# Mutating a minibinder against a NusA N-terminal domain-containing protein

The target was a NusA N-terminal domain-containing protein from Mycoplasmopsis cynos.

Target sequence: MIKDQNIENSEQAIFYQTIKAYSESKKLPKETIIDIFKLEIQKVINKTFDPDAMIEIIYDDQNKIAKLLNIKGQAISDETVDMILKEGDNSEIQKFIYAKISDLPTKDKLKYKDGSEIVIEFFFNDLPFKSKAAILNGVKIEIKNARTY

Starting binder sequence: SVKSKKEIIEELGSHPLGKGLAQEAIDKDMSAMEIMELVDKEYNKLKKKGENPDFVIFLSKIYIDLFLYELVNN

Predicted structure:
Amino acid sequence: MIKDQNIENSEQAIFYQTIKAYSESKKLPKETIIDIFKLEIQKVINKTFDPDAMIEIIYDDQNKIAKLLNIKGQAISDETVDMILKEGDNSEIQKFIYAKISDLPTKDKLKYKDGSEIVIEFFFNDLPFKSKAAILNGVKIEIKNARTY
Amino acid sequence: SVKSKKEIIEELGSHPLGKGLAQEAIDKDMSAMEIMELVDKEYNKLKKKGENPDFVIFLSKIYIDLFLYELVNN
């Protein structure tokens, strides 16, 4: 799915460069950095937002992009959006957990029902700041452990 | 390849829309974490409104540079 290819490619390219630059700086394999980011992002999301979320990172060295996915996202109806916002007193739905069916491409609207599992691509900067800060601290700890050995 | 905090603030201020954020970072002697929060707030505000998409991407890059700085320097 491509909404605005220039913007999506830019965010994917930034994430790619983040992984590459950190791997080079710490002199650790890119695979090690990817695993640490994946684990720490999933841990924070599982604790705060959805214990069932499963995070994957697709690293494409050939095209110089990286994708951040929740492969156990939830497709939801507009009615379910309204219910979640009302019950939670929130101003917005977490788009890294939920995909609004009405926002999907036409071909996909018939494929998913309210509550269906859906793969959601999101960007690291889509996470709340406190979550990103917690991920940063977790990554710091895991990187120190990896370098020690 | 990891930029210093000073270099990142200078890059932020080199963008016409980023000058105010960079000046605030300097005036308040902000830590990298504080600058990340400042940039995050502007990023989300503009992204929600659908405004200034090129600047939104620029802020994303600035945030990540600060994130890397923090990871490298503890």

Every structure here was modelled, and every binding outcome was predicted from those models rather than measured.

## Helix 3 and the surface around the target's Phe129

We began with M33Y, in the binder's helix 3, and this sequence was predicted to bind with unchanged tightness. Met33 had only grazed the target's Phe129, Ala133 and Leu136, whereas the tyrosine ring settled against the first two. Meanwhile, the binder's Lys48 lost its salt bridge to the target's Glu92, perhaps offsetting that gain. The starting sequence remained our working design.

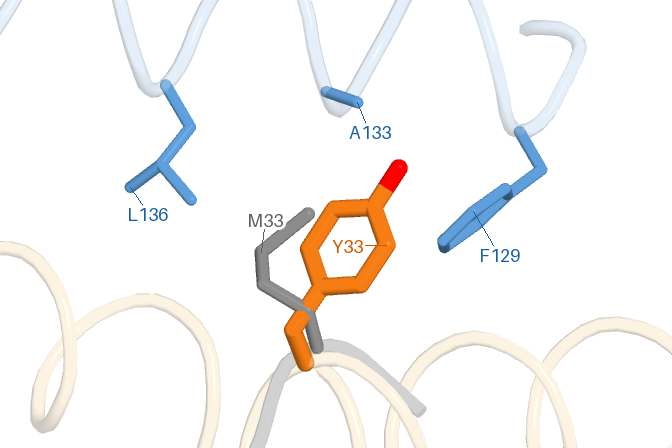
M33Y beside the target's Phe129, Ala133 and Leu136, with the old side chain gray, the new one orange and target residues blue. Only one of the repeated predictions is pictured each time, with dashes for its possible hydrogen bonds; the description keeps to bonds found in a majority of the models.

Step 2 combined Y43F in helix 3 with E70F in helix 4. By the model's reckoning, this was a far weaker binder than the working design. Phe43 still lay against the target's Asn125 but had no hydroxyl to offer Glu11. Phe70 still touched the target's Leu136 but could not make glutamate's salt bridge to Lys140. With both changed at once, we could not assign the damage, and neither was kept.

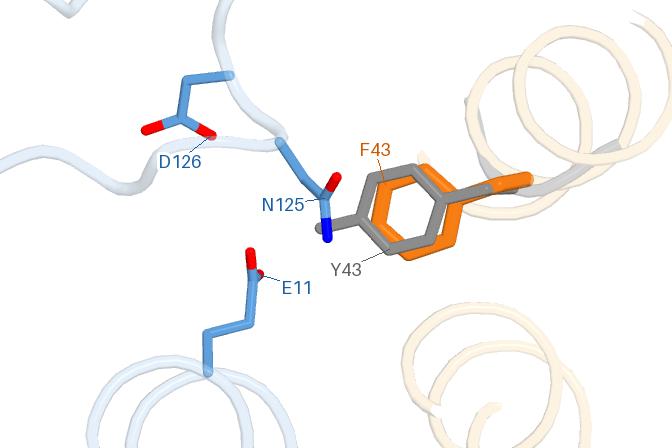
Y43F with the target's Glu11, Asn125 and Asp126.

Next came E37Q, whose predicted binding resembled that of the working design. Glutamate and glutamine are nearly the same shape, and both rested on the target's Phe129. That contact apparently did not need a charge. Glu37 stayed.

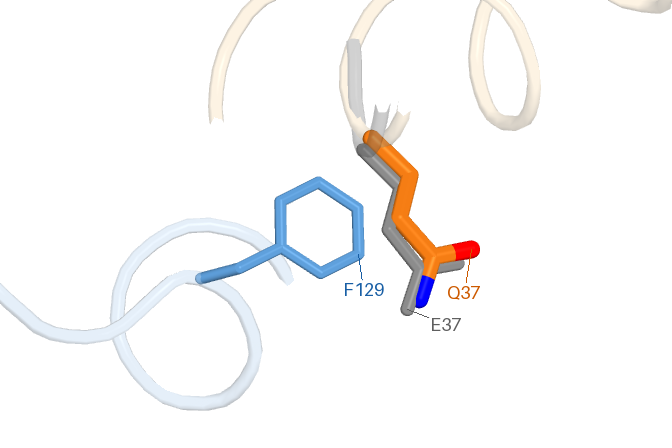
E37Q next to the target's Phe129.

Step 4 paired D40S and N44S, both in helix 3, and computed binding strength came out higher than for the working design. Ser40 kept the contact Asp40 had made with the target's Phe129 and replaced its salt bridge to Lys132 with a hydrogen bond. Asn44 had brushed the target's Asn125, while Ser44 made no lasting contact. Smaller side chains may have let the helix sit more comfortably, though neither mutation could be credited alone. Both entered the working design.

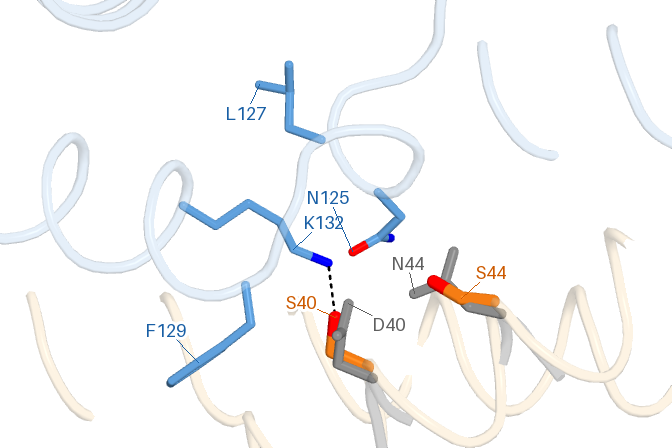
D40S and N44S with the target's Asn125, Leu127, Phe129 and Lys132.

## Helix 4 and neighbouring positions in helix 3

With Y43Q and F67Q together, the modelled complex seemed more loosely bound. Tyr43 had hydrogen-bonded to the target's Glu11 and pressed against both it and Asn125; glutamine hardly reached them. Gln67, in helix 4, gained a hydrogen bond to the target's Tyr22 and still touched Leu136, but lost the phenylalanine's contact with Phe124. One new polar bond was probably poor compensation for two aromatic rings, and we left the pair behind.

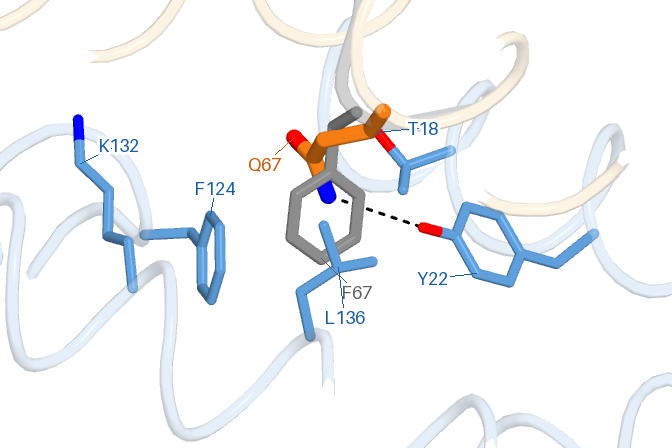
F67Q among the target's Thr18, Tyr22, Phe124, Lys132 and Leu136.

Step 6 built L71Y into the working design, near the end of helix 4, and the result was predicted to be much the weaker binder. Leu71 had nestled among the target's Tyr22, Leu136 and Val139. Tyrosine kept Tyr22 but traded the two aliphatic partners for Lys26 and Lys140, and the binder's Glu70 lost its salt bridge. The ring seemed a poor fit for this hydrophobic pocket, so leucine stayed.

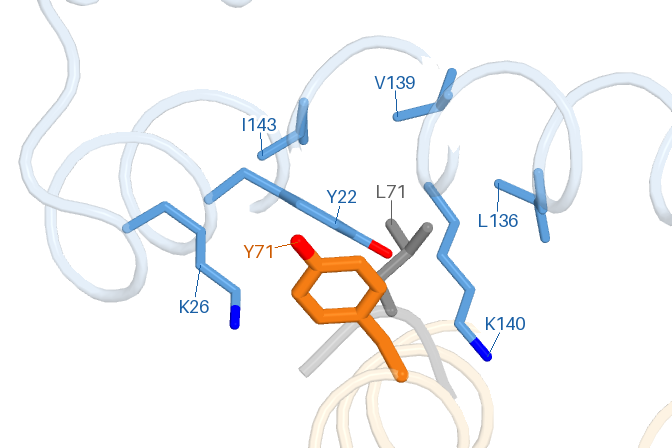
L71Y with the target's Tyr22, Lys26, Leu136, Val139, Lys140 and Ile143.

Back in helix 3, the sequence containing M33A was predicted to bind far more loosely and was dropped. In the working design, Met33 now lay against the target's Ala133, and alanine was too short to hold any contact. Since tyrosine had been tolerated, this position probably needed enough bulk to cover the target's surface, with some freedom in shape.

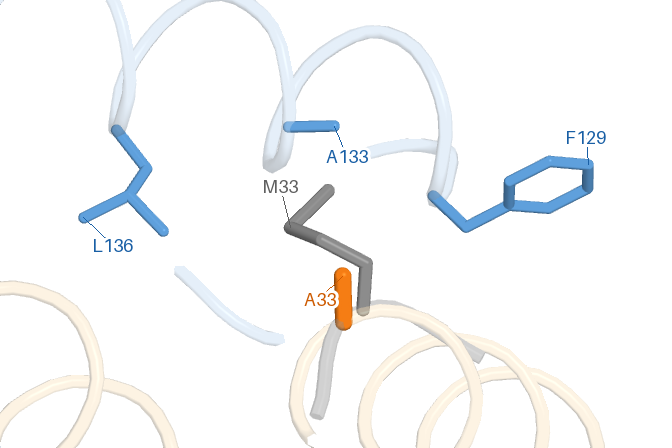
M33A opposite the target's Phe129, Ala133 and Leu136.

Step 8 tried L71M, which by the model's reckoning was a weaker binder than the working design. Methionine kept the target's Tyr22 and Val139, reached Lys26, Lys140 and Ile143, and added a backbone hydrogen bond to Lys26. Like tyrosine, however, it let go of the target's Leu136. Leucine's compact, branched fit apparently mattered more than wider reach, and we retained it.

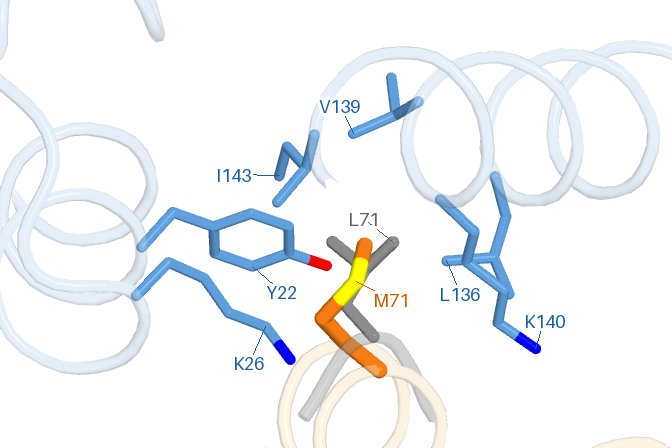
L71M with the target's Tyr22, Lys26, Leu136, Val139, Lys140 and Ile143.

We then made K61F and L68V together in helix 4, and predicted binding trailed far behind that of the working design. Phe61 touched the target's Ile14, as lysine had, but carried no charge. The shorter Val68 lost leucine's contact with the target's Tyr22 and only skimmed Thr18. Either change could have been costly, and neither went forward.

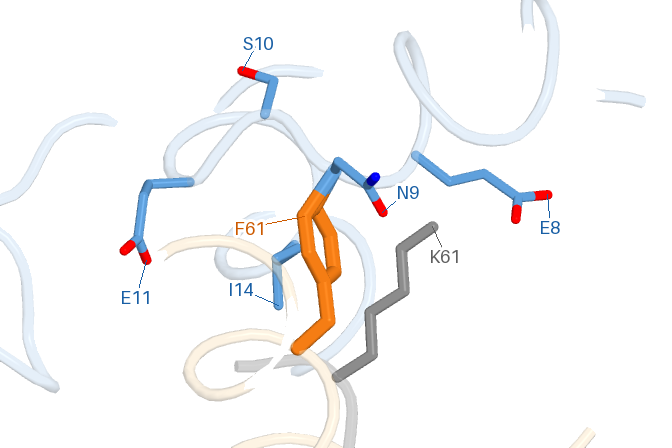
K61F near the target's Glu8, Asn9, Ser10, Glu11 and Ile14.

In step 10, K61E was made alone, and computed binding strength was lower than for the working design. Glutamate also rested on the target's Ile14, so the direct contact did not explain the result. As in the previous step, the binder's Tyr43 stopped packing against the target's Glu11. A positive charge may suit this acidic stretch of the target, and Lys61 stayed.

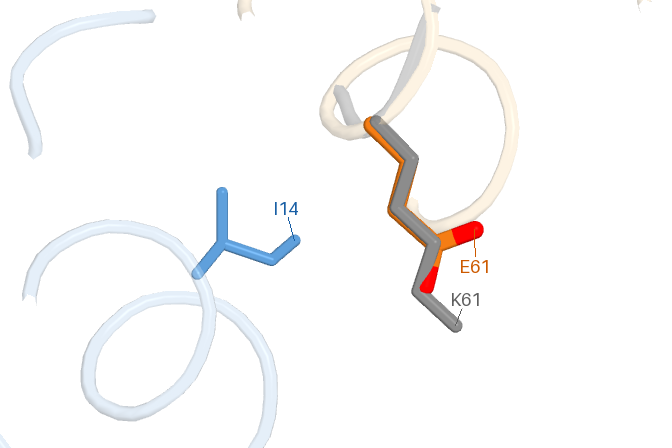
K61E beside the target's Ile14.

## The region around the target's Phe124 and Asn125

With Y63F, in helix 4, the modelled complex seemed more tightly bound. Tyr63 had lain against the target's Asn125 and Lys132, with no hydrogen bond to the target from its hydroxyl. Phenylalanine kept both contacts and added the target's Phe124 and Phe129. Burying an unpaired polar group is costly, so removing it plausibly let the ring settle among these aromatic neighbours. Y63F joined the two serines in the working design.

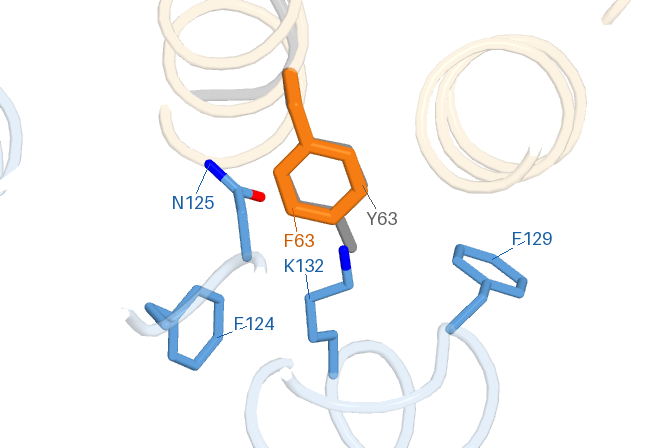
Y63F among the target's Phe124, Asn125, Phe129 and Lys132.

Step 12 built E37Q into this updated design, and it was predicted to be neither stronger nor weaker. Once again, glutamine simply took over glutamate's contact with the target's Phe129, and we did not carry it forward.

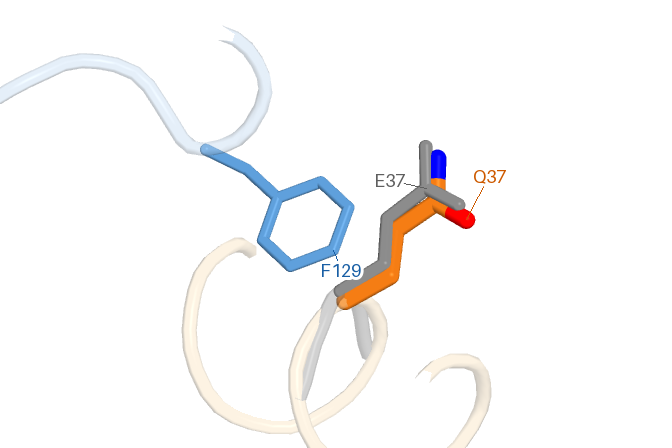
E37Q against the target's Phe129.

The sequence containing K47F, in helix 3, was predicted to bind more loosely. Lys47 had formed a salt bridge with the target's Asp126. Phenylalanine gave that up for contacts with the target's Ile7 and Phe123, while the binder's Phe63 slipped away from Asn125. The charge pairing seemed worth more here than the new hydrophobic contacts, so lysine remained.

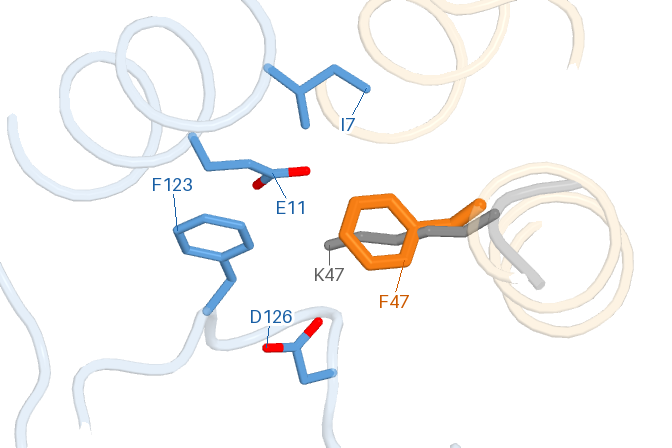
K47F with the target's Ile7, Glu11, Phe123 and Asp126.

Step 14 was I64M, in helix 4, and by the model's reckoning it was a stronger binder than the working design. Methionine preserved isoleucine's contacts with the target's Ile14 and Thr18 and extended to Phe124. Elsewhere, the binder's Lys47 gained a salt bridge to the target's Glu11, and its Leu68 reached the target's Ala21. The longer, flexible side chain probably filled space that isoleucine had left open. We carried it forward.

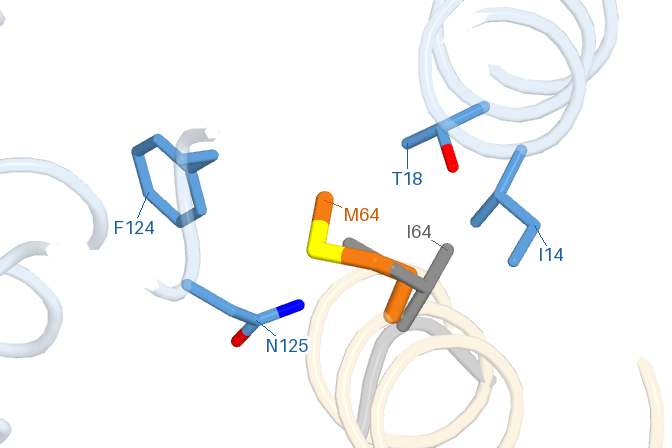
I64M with the target's Ile14, Thr18, Phe124 and Asn125.

## Polar side chains along the interface

Returning to helix 3, we tried S40R, whose predicted binding trailed that of the working design. Arginine still touched the target's Phe129 and found the backbone of Leu127, but it replaced serine's hydrogen bond to Lys132 with a positive charge close to that lysine. Several other contacts disappeared, including the salt bridge from the binder's Lys47 to the target's Glu11. Repulsion and crowding were both plausible causes, and Ser40 stayed.

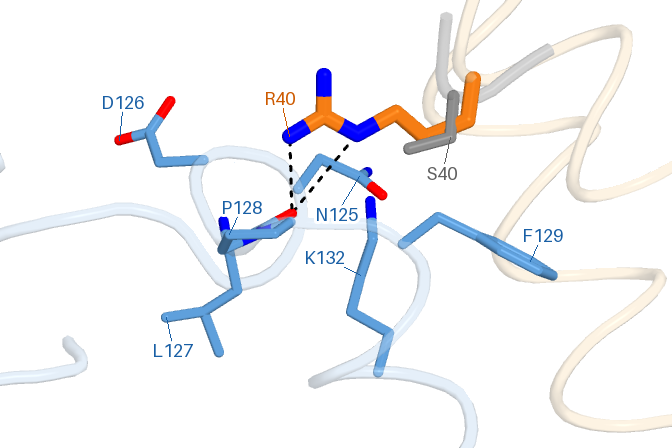
S40R with the target's Asn125, Asp126, Leu127, Pro128, Phe129 and Lys132.

For E37D, in step 16, computed binding strength was level with the working design. The shorter aspartate still reached the target's Phe129. Farther away, the binder's Glu70 lost its salt bridge to the target's Lys140 without evident cost. We kept Glu37, although neither its length nor its charge seemed important.

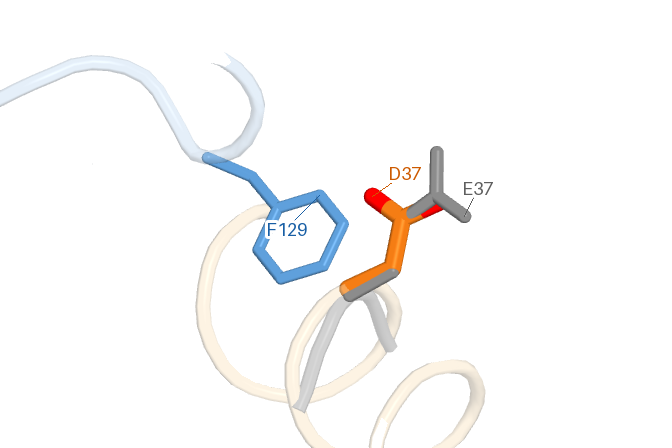
E37D beside the target's Phe129.

With E70Q, in helix 4, the modelled complex seemed just as tightly bound, and the working design stood. Glutamine preserved the contact with the target's Leu136 and gave up the salt bridge to Lys140. That bridge apparently contributed little, as is common when water competes for both charges.

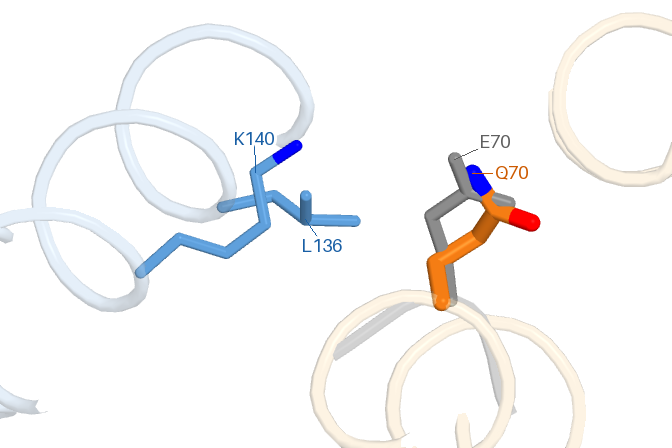
E70Q with the target's Leu136 and Lys140.

Step 18 built Y43F alone into the working design, and it was predicted to be neither stronger nor weaker, so it was not adopted. Phenylalanine lost tyrosine's hydrogen bonds to the target's Glu11 and Asp126 but stayed against Asn125, suggesting that the hydroxyl was dispensable. This cast suspicion on E70F for the large loss in step 2, perhaps through its bulky ring. However, E70F was never tried alone, and the design had changed since then.

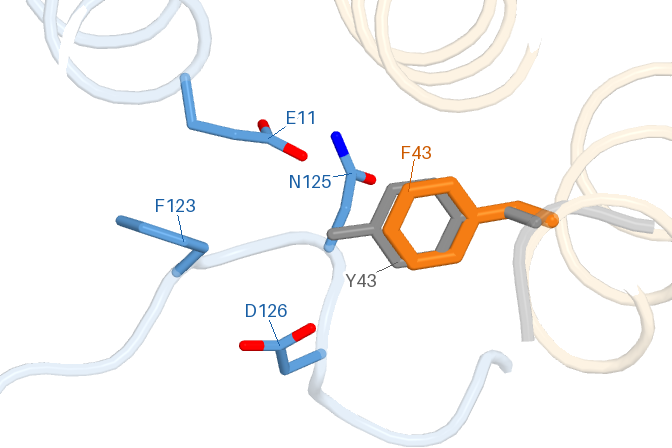
Y43F with the target's Glu11, Phe123, Asn125 and Asp126.

## What this target wants from a binder

The best design overall was the one from step 14, carrying D40S, N44S, Y63F and I64M. Its interface was modelled with confidence, and it was predicted to bind far better than the starting design.

Final binder sequence: SVKSKKEIIEELGSHPLGKGLAQEAIDKDMSAMEIMELVSKEYSKLKKKGENPDFVIFLSKIFMDLFLYELVNN

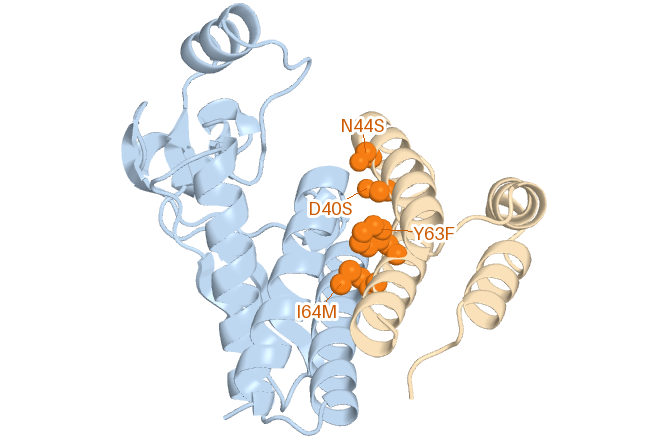
The whole final complex, with the target pale blue, the binder pale orange and the side chains that differ from the start as orange spheres.

The predictions favored a closely fitted hydrophobic face on helix 4. That meant phenylalanine at binder position 63 against the target's Phe124 and Phe129, methionine at 64 spanning Ile14, Thr18 and Phe124, and leucine at 71 among Tyr22, Phe37, Leu136 and Val139. The binder's Phe67 and Leu68 completed this face and looked worth keeping, though each was changed only alongside another mutation.

On helix 3, the predictions favored a substantial side chain at 33 to cover the target's Ala133, and small serines, tested as a pair, at 40 and 44. An aromatic ring at 43, with or without its hydroxyl, suited the target's Asn125. Lysine was preferred at binder position 47, facing the target's Glu11 and Asp126, and at 61 on helix 4, over Ile14. Binder positions 37 and 70 tolerated conservative polar replacements.

The predictions argued against shrinking the binder's Met33, replacing Leu71 with a longer or bulkier residue, giving up the positive charge at 47 or 61, or placing arginine at 40 beside the target's Lys132. An aromatic ring at 70 also remained suspect. Added contacts were most promising when they preserved the fit that was already there.